# Substitutions in a minibinder against an HD/PDEase domain-containing protein

The binder covered a mostly helical surface of an HD/PDEase domain-containing protein from Candidatus Peregrinibacteria, where hydrophobic side chains lay among charged ones.

Target sequence: MVPLSLATAIAERAHRDQHRADGNPYIEHPLAVIEILMAASTHLPCNIYAAAVLHDVIEDTELTYMDLVKSVGRPIATTVLGLSRPEKFFGESELDQEKRYLKQMCLVQSVEPGILLIKMADRIHNMETTRALSREKREQLFQITRDLYLPFFREIKEDQPPTLMYAYENLLAHLERLCRQPIPSGILTTV

Starting binder, 63 residues with two helices: MSKEERRKIAELANLDFMFFLIPELFDEMIEESGLSIEGIIEYKKKVKKLFEMFVKYSEYLNK

In silico complex, binder last:
């Protein structure tokens, strides 16, 4: 069993010089993702929280899959790898890259079923914290969520294990509420 | 588009990730299932489900 405190310490060190678009320390994002997961259910396995706090370290830092295998074990490392956006192929459209990313997570979901809970919580936090983004980026985030991610999460719901279904439905409902709201306007145009 | 064409497209779209990650996924499945006769049967069922789900959702995403 990997303590959340160990996973958090690794994430804090890996992200130590990184900041969000709003200028806050990057670690605030993975911590907020944990908060969203806890609000969705009180009974998630600890490995889900550990993977959530680490979910960006392969994508955004020098840590590798093997570094994570050694420090936190293969189940957490595999979940984080599945959540790490693959490099774009030459000539690949953004939409096709997103589809390939979802196919990657589908493969990992077969053995690490908590991965989609983390991805939903991650997307919820990003949609709730768009004020530092340009209008174009905000629109793109909401459009891809409405058109690709939300339909995918609805479609794959039938394959979620019963023990995760309560959290899954709560996260899906939260994401649906965000997608029904108007895209947040430019409160960040003067910042 | 035929079923076989969809499978080929799905395979090409994710080849590098599948080659990298498939051994690790199989190791996890074996670890969970064990090496008894019952465990080997469970492992084969999980591998079959893995590929069936991947093909199903790859075809869904390619629509």
């Amino acid at each position: 069993m990997v303590p959340l405190s160990l996973a958090t310490a690794i994430a804090e060190r890996a992200h130590r010089d990184q900041h969000r678009a709003d200028g806050n320390p990057y670690i605030e994002h993975p911590l907020a993702v944990i908060e969203i997961l806890m609000a969705a259910s009180t009974h998630l396995p600890c490995n889900i929280y550990a993977a959530a706090v680490l979910h960006d370290v392969i994508e955004d830092t020098e840590l590798t899959y093997m570094d994570l295998v050694k420090s936190v074990g293969r189940p957490i490392a595999t979940t984080v790898l599945g959540l790490s956006r693959p490099e774009k192929f030459f000539g690949e459209s953004e939409l096709d890259q997103e589809k390939r990313y979802l196919k990657q997570m589908c493969l990992v979901q077969s053995v690490e079923p908590g991965i989609l809970l983390i991805k939903m919580a991650d997307r919820i936090h990003n949609m709730e914290t768009t004020r530092a983004l340009s209008r174009e980026k905000r629109e793109q985030l909401f459009q891809i969520t409405r058109d690709l991610y939300l339909p995918f999460f609805r479609e794959i719901k039938e394959d979620q294990p019963p023990t995760l279904m309560y959290a899954y439905e709560n996260l899906l409902a939260h994401l649906e509420r965000l997608c029904r709201q108007p895209i947040p306007s430019g409160i960040l145009t003067t910042v | 588009m035929s079923k076989e064409e969809r499978r080929k497209i799905a395979e090409l779209a994710n080849l590098d990730f599948m080659f990298f990650l498939i051994p690790e996924l199989f190791d996890e499945m074996i670890e969970e299932s064990g090496l008894s006769i019952e465990g080997i049967i469970e492992y084969k069922k999980k591998v079959k489900k893995l590929f069936e789900m991947f093909v199903k959702y790859s075809e869904y995403l390619n629509k």

All structures were predicted, and every binding outcome was computed from them rather than measured. Each trial modified the reference, the best design so far, and was compared with it. Substituted residues belong to the binder, and their contact partners to the target.

## Trial 1: R6K/F54Y/Y57W

In helix 1, R6 had no steady contact. In helix 2, F54 touched K103 and L107, while Y57 lay against C106, F152, E155, I156 and D159, hydrogen-bonding to the last.

The predicted affinity far exceeded that of the start, and this variant became the reference. K6 hydrogen-bonded to the G91 backbone, Y54 kept L107, and W57 kept all the tyrosine's partners but D159. Helix 1 gained contacts with target L81, F89 and R100. The larger indole may have filled its site better, though this trial could not apportion credit.

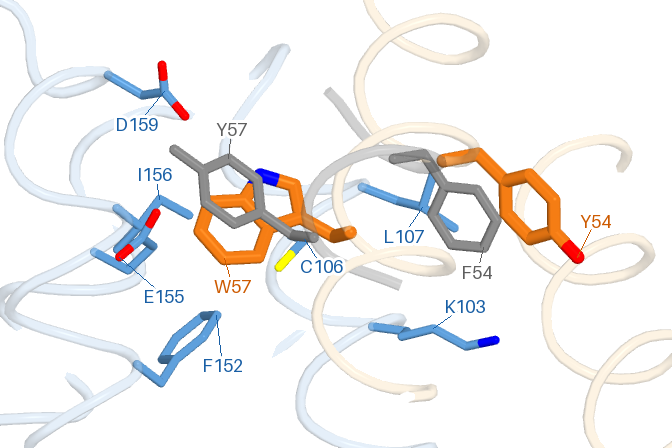
Y57W and F54Y by target K103, L107 and F152, with old side chains gray, new ones orange and target residues blue. Throughout, dashed lines are the polar contacts of just the one model drawn; the discussion ignores those that don't recur across predictions.

## Trial 2: E24Q/E28Q/K56E

E24 hydrogen-bonded to Y65 and formed a salt bridge with R74. E28 touched R74 and P75 near the like-charged E112, and K56 paired with E158 and D159.

What followed for predicted binding was a large impairment. Q24 merely touched R74, Q28 grazed E112, and E56 put a negative charge beside D159. Losing complementary charges on both helices probably contributed.

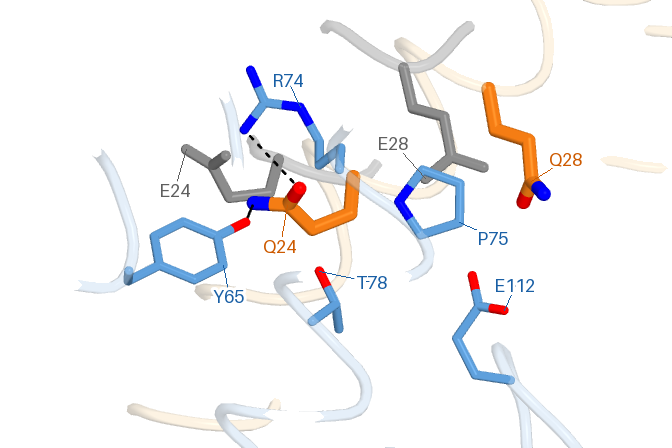
E24Q and E28Q with target Y65, R74, P75 and E112.

## Trial 3: E24R

This substitution alone reversed the charge of the glutamate that engaged Y65 and R74.

The variant was predicted to bind more weakly than the reference. R24 touched both partners without the hydrogen bond or salt bridge, and binder D27 also lost its bridge to R74. The target's arginine appeared to favor an acidic neighbor.

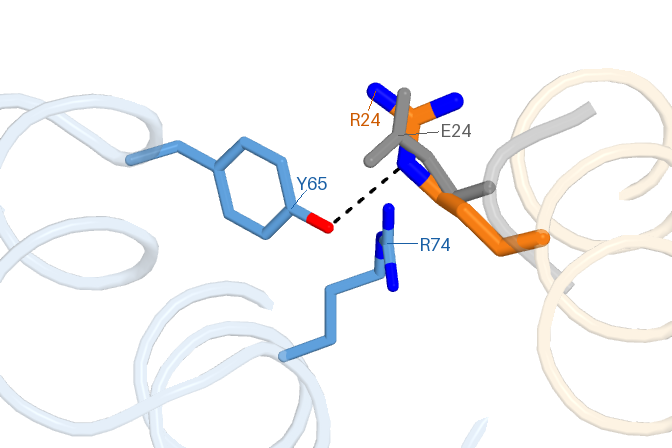
E24R with target Y65 and R74.

## Trial 4: W57Y

W57, which rested against C106, F152, E155 and I156, reverted to tyrosine.

The computed affinity trailed far behind the reference's. The complex could not be modelled reliably, leaving the new contacts unknown. This isolated reversal suggested that tryptophan mattered to the gain in trial 1.

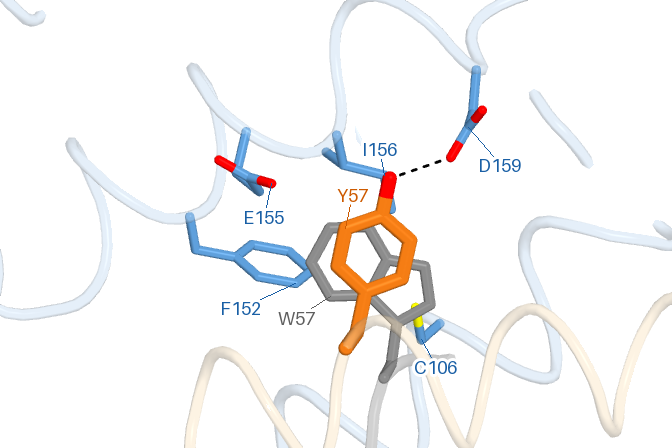
W57Y with target C106, F152, E155, I156 and D159.

## Trial 5: L61F

Near the end of helix 2, L61 touched L102 and K103 and made a backbone hydrogen bond to K99.

The predicted effect was enhanced binding, and L61F was carried into the reference. F61 lay against K99, L102, K103 and F152. Reaching the target's aromatic ring plausibly outweighed the loss of the hydrogen bonds from position 61 and from binder Y60 to the P151 backbone.

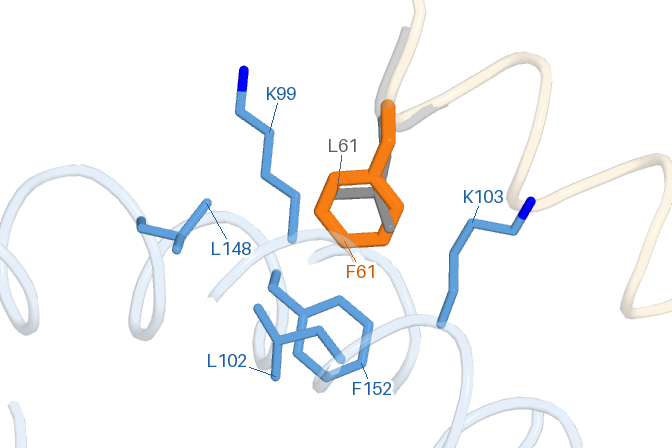
L61F with target K99, L102, K103 and F152.

## Trial 6: F20Y/L21A/E28N

In helix 1, F20 touched Y65 and L81, L21 brushed T78, L107 and V108, and E28 met R74 and P75.

This variant was expected to bind far more weakly. Y20 kept its partners, A21 touched V111, and N28 had no steady contact. Binder E24 left Y65 and R74 for the neighborhood of the acidic E112, suggesting an unfavorable shift of the helix.

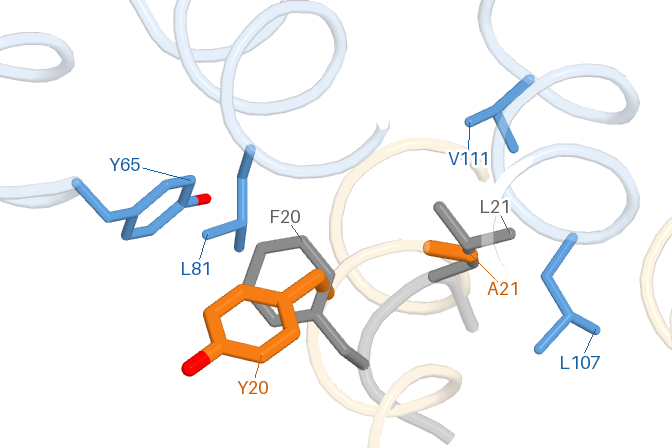
F20Y and L21A by target Y65, L81, L107 and V111, with the old binder superposed on the new pose.

## Trial 7: E11D/D27K/L50I

E11 grazed K103, D27 formed a salt bridge with R74, and L50 touched L107 and V111.

The predicted affinity roughly equalled that of the reference, which was retained. D11 paired with K103, K27 set a like charge beside R74, and I50 kept only V111. The new salt bridge may have offset the lost one.

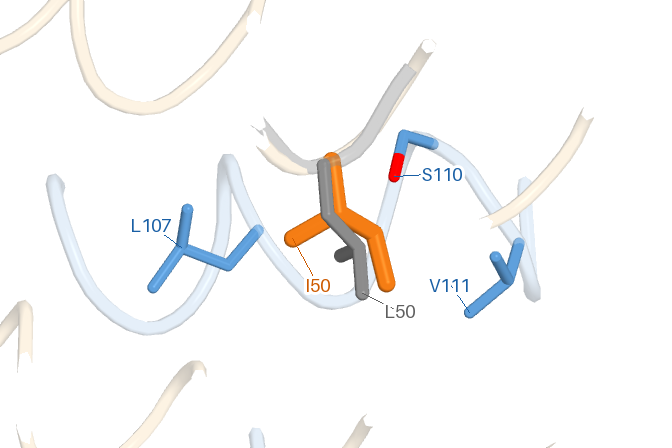
L50I with target L107, S110 and V111.

## Trial 8: A13I/E28Y/Y54I

A13 rested on the target's loop residue F89, E28 met R74 and P75, and Y54 only skimmed L107.

Modelled binding was greatly impaired. Y28 added V111 and a hydrogen bond to E112, and I54 touched L107, but I13 had no steady partner. The start of helix 1 lost F89, G91 and R100, perhaps because added bulk displaced it.

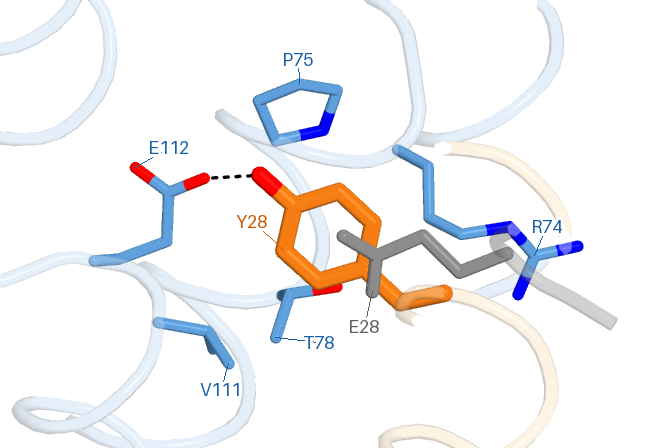
E28Y by target R74, P75, V111 and E112, with the old binder overlaid on the new pose.

## Trial 9: E52K

E52, in helix 2, had no steady target contact.

Variant and reference were predicted to bind about the same, so the reference stayed. K52 also found no partner, which probably explained why the charge reversal was tolerated.

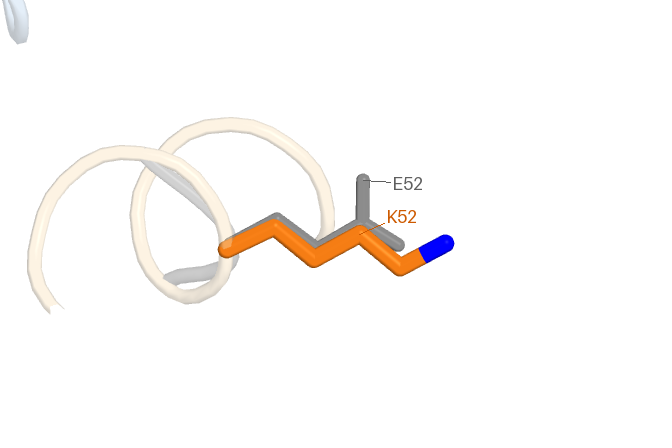
E52K, with no target residue close enough to be drawn.

## Trial 10: W57F

Phenylalanine replaced the tryptophan lying against C106, F152, E155 and I156.

The computed affinity fell far below the reference's, and no dependable binding pose emerged. Together with W57Y, this suggested that a single aromatic ring was too small for the site.

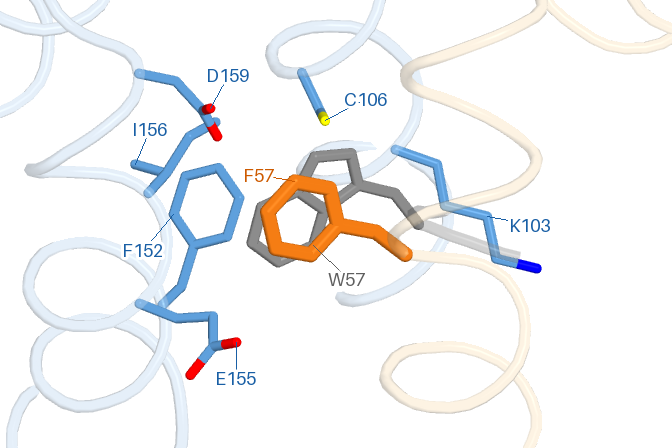
W57F with target C106, F152, E155 and I156.

## Trial 11: I9F/A10P/F61I

I9 touched F89, A10 brushed F89 and R100, and F61 contacted K99, L102, K103 and F152.

A large impairment was predicted. I61 kept the same partners, but F9 lost F89, P10 only grazed R100, and binder K6 lost G91. Proline may have distorted helix 1, though its effect was not isolated.

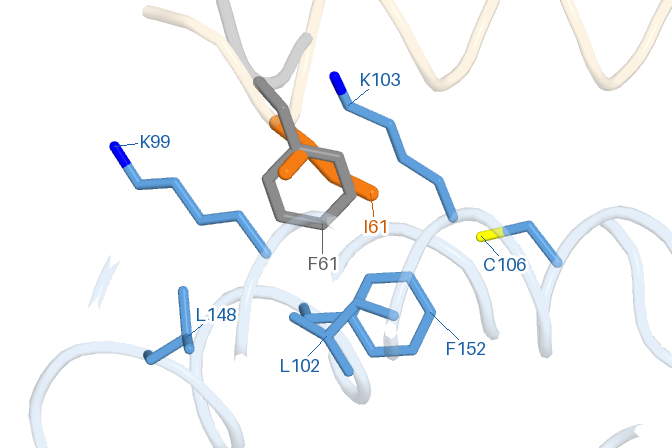
F61I with target K99, L102, K103 and F152.

## Trial 12: F17E/E24K/W57Y

F17 lay against L81, Q104 and V108, E24 engaged Y65 and R74, and W57 occupied the site by F152.

The variant bound far more weakly in the prediction. E17 kept only Q104, K24 brought positive charge to R74, and Y57 held the tryptophan's partners while hydrogen-bonding to D159. All could have contributed, since acid suits a hydrophobic patch poorly and the other changes echoed trials 3 and 4.

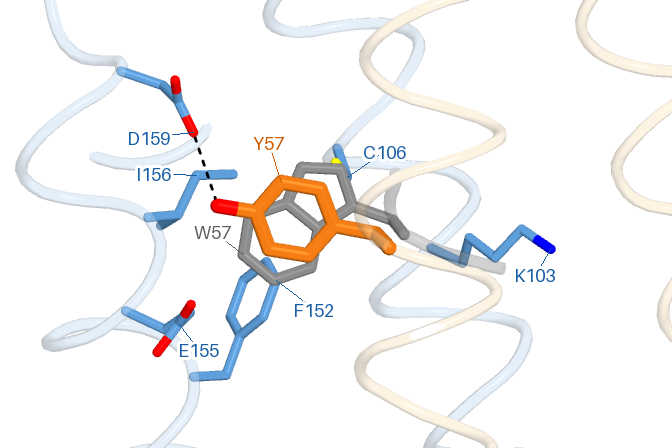
W57Y with target C106, F152, I156 and D159.

## Trial 13: N14D

N14, in helix 1, hydrogen-bonded to the R100 backbone and touched K103.

The predicted affinity trailed that of the reference. D14 gained a salt bridge with K103 but lost the backbone bond. Asparagine's amide can donate a hydrogen bond where a carboxylate cannot, and that bond was apparently worth more.

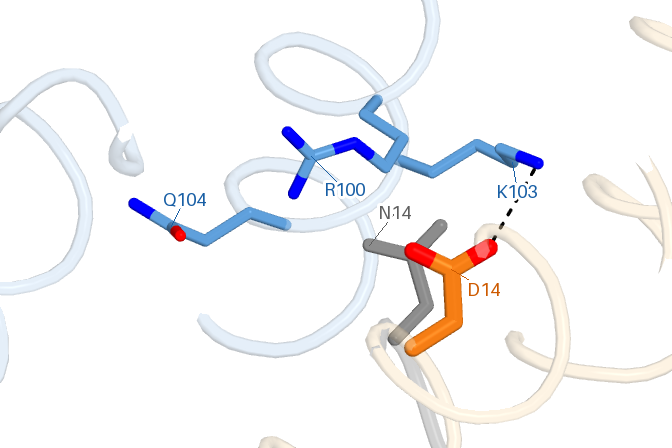
N14D with target R100, K103 and Q104.

## Trial 14: E32R

E32 made only glancing contact with P75.

The computed result was a large impairment, with the binder's placement left uncertain. So light a contact did not explain this, although added positive charge near target R74 was a possible cause.

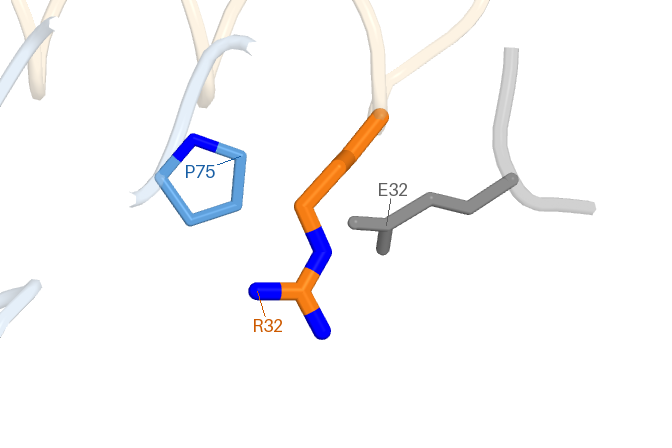
E32R by target P75, with the variant superposed on the earlier design's pose.

## Trial 15: K6R/E24K/L25I

K6 hydrogen-bonded to the G91 backbone, E24 engaged Y65 and R74, and L25 touched V111.

This variant was expected to bind more weakly than the reference. R6 and I25 preserved their predecessors' contacts, whereas K24 only touched Y65. Given E24R, the lost acid was the likeliest cause.

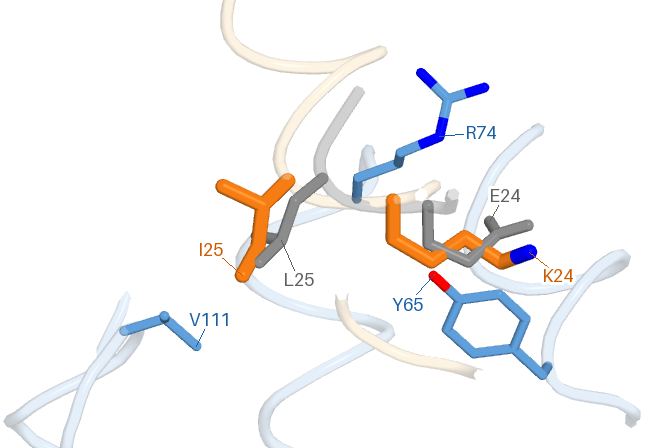
E24K and L25I with target Y65, R74 and V111.

## Trial 16: A10N

A10 sat lightly against F89 and R100.

The modelled affinity was far below the reference's. N10 only grazed K103, and binder K49 lost S110. These small contact changes did not account for the drop, though asparagine favors helices less than alanine and may have fitted poorly.

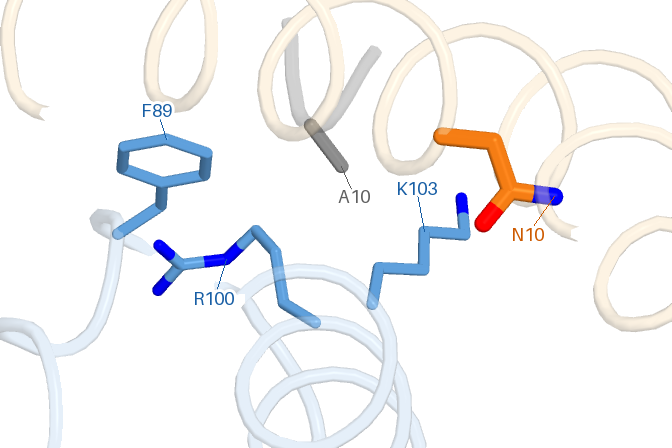
A10N with target F89, R100 and K103.

## The final design

The best design came from trial 5 and carried R6K/F54Y/Y57W/L61F. It was predicted to bind far more tightly than the start, with a confidently modelled interface.

Final sequence: MSKEEKRKIAELANLDFMFFLIPELFDEMIEESGLSIEGIIEYKKKVKKLFEMYVKWSEYFNK

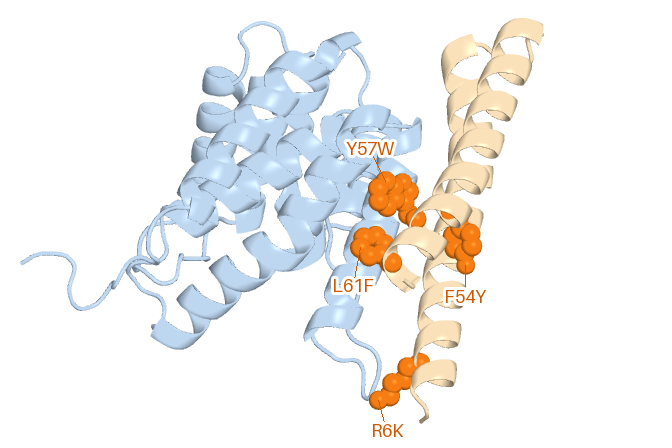
The final complex, with the target pale blue, the binder pale orange and side chains differing from the start as orange spheres.

## What this target wants from a binder

The predictions favored large aromatics on helix 2: tryptophan at 57 against target C106, F152 and I156, and phenylalanine at 61 against L102 and F152. Binder F17, F20, M18, L25 and L50 covered the target's hydrophobic L81, L107, V108 and V111, although none was tested alone.

Around this core, the models favored an acid at binder position 24 facing target R74 and Y65, asparagine at 14 for the R100 backbone, and retention of A10 and E32. Keeping binder K56 opposite target E158 and D159 and preserving the contacts with the F89–G91 loop were supported only by combined substitutions. Position 52 tolerated either charge.

The predictions argued against smaller rings at 57, positive charge at 24 or 32, and trading the backbone hydrogen bond at 14 for a salt bridge.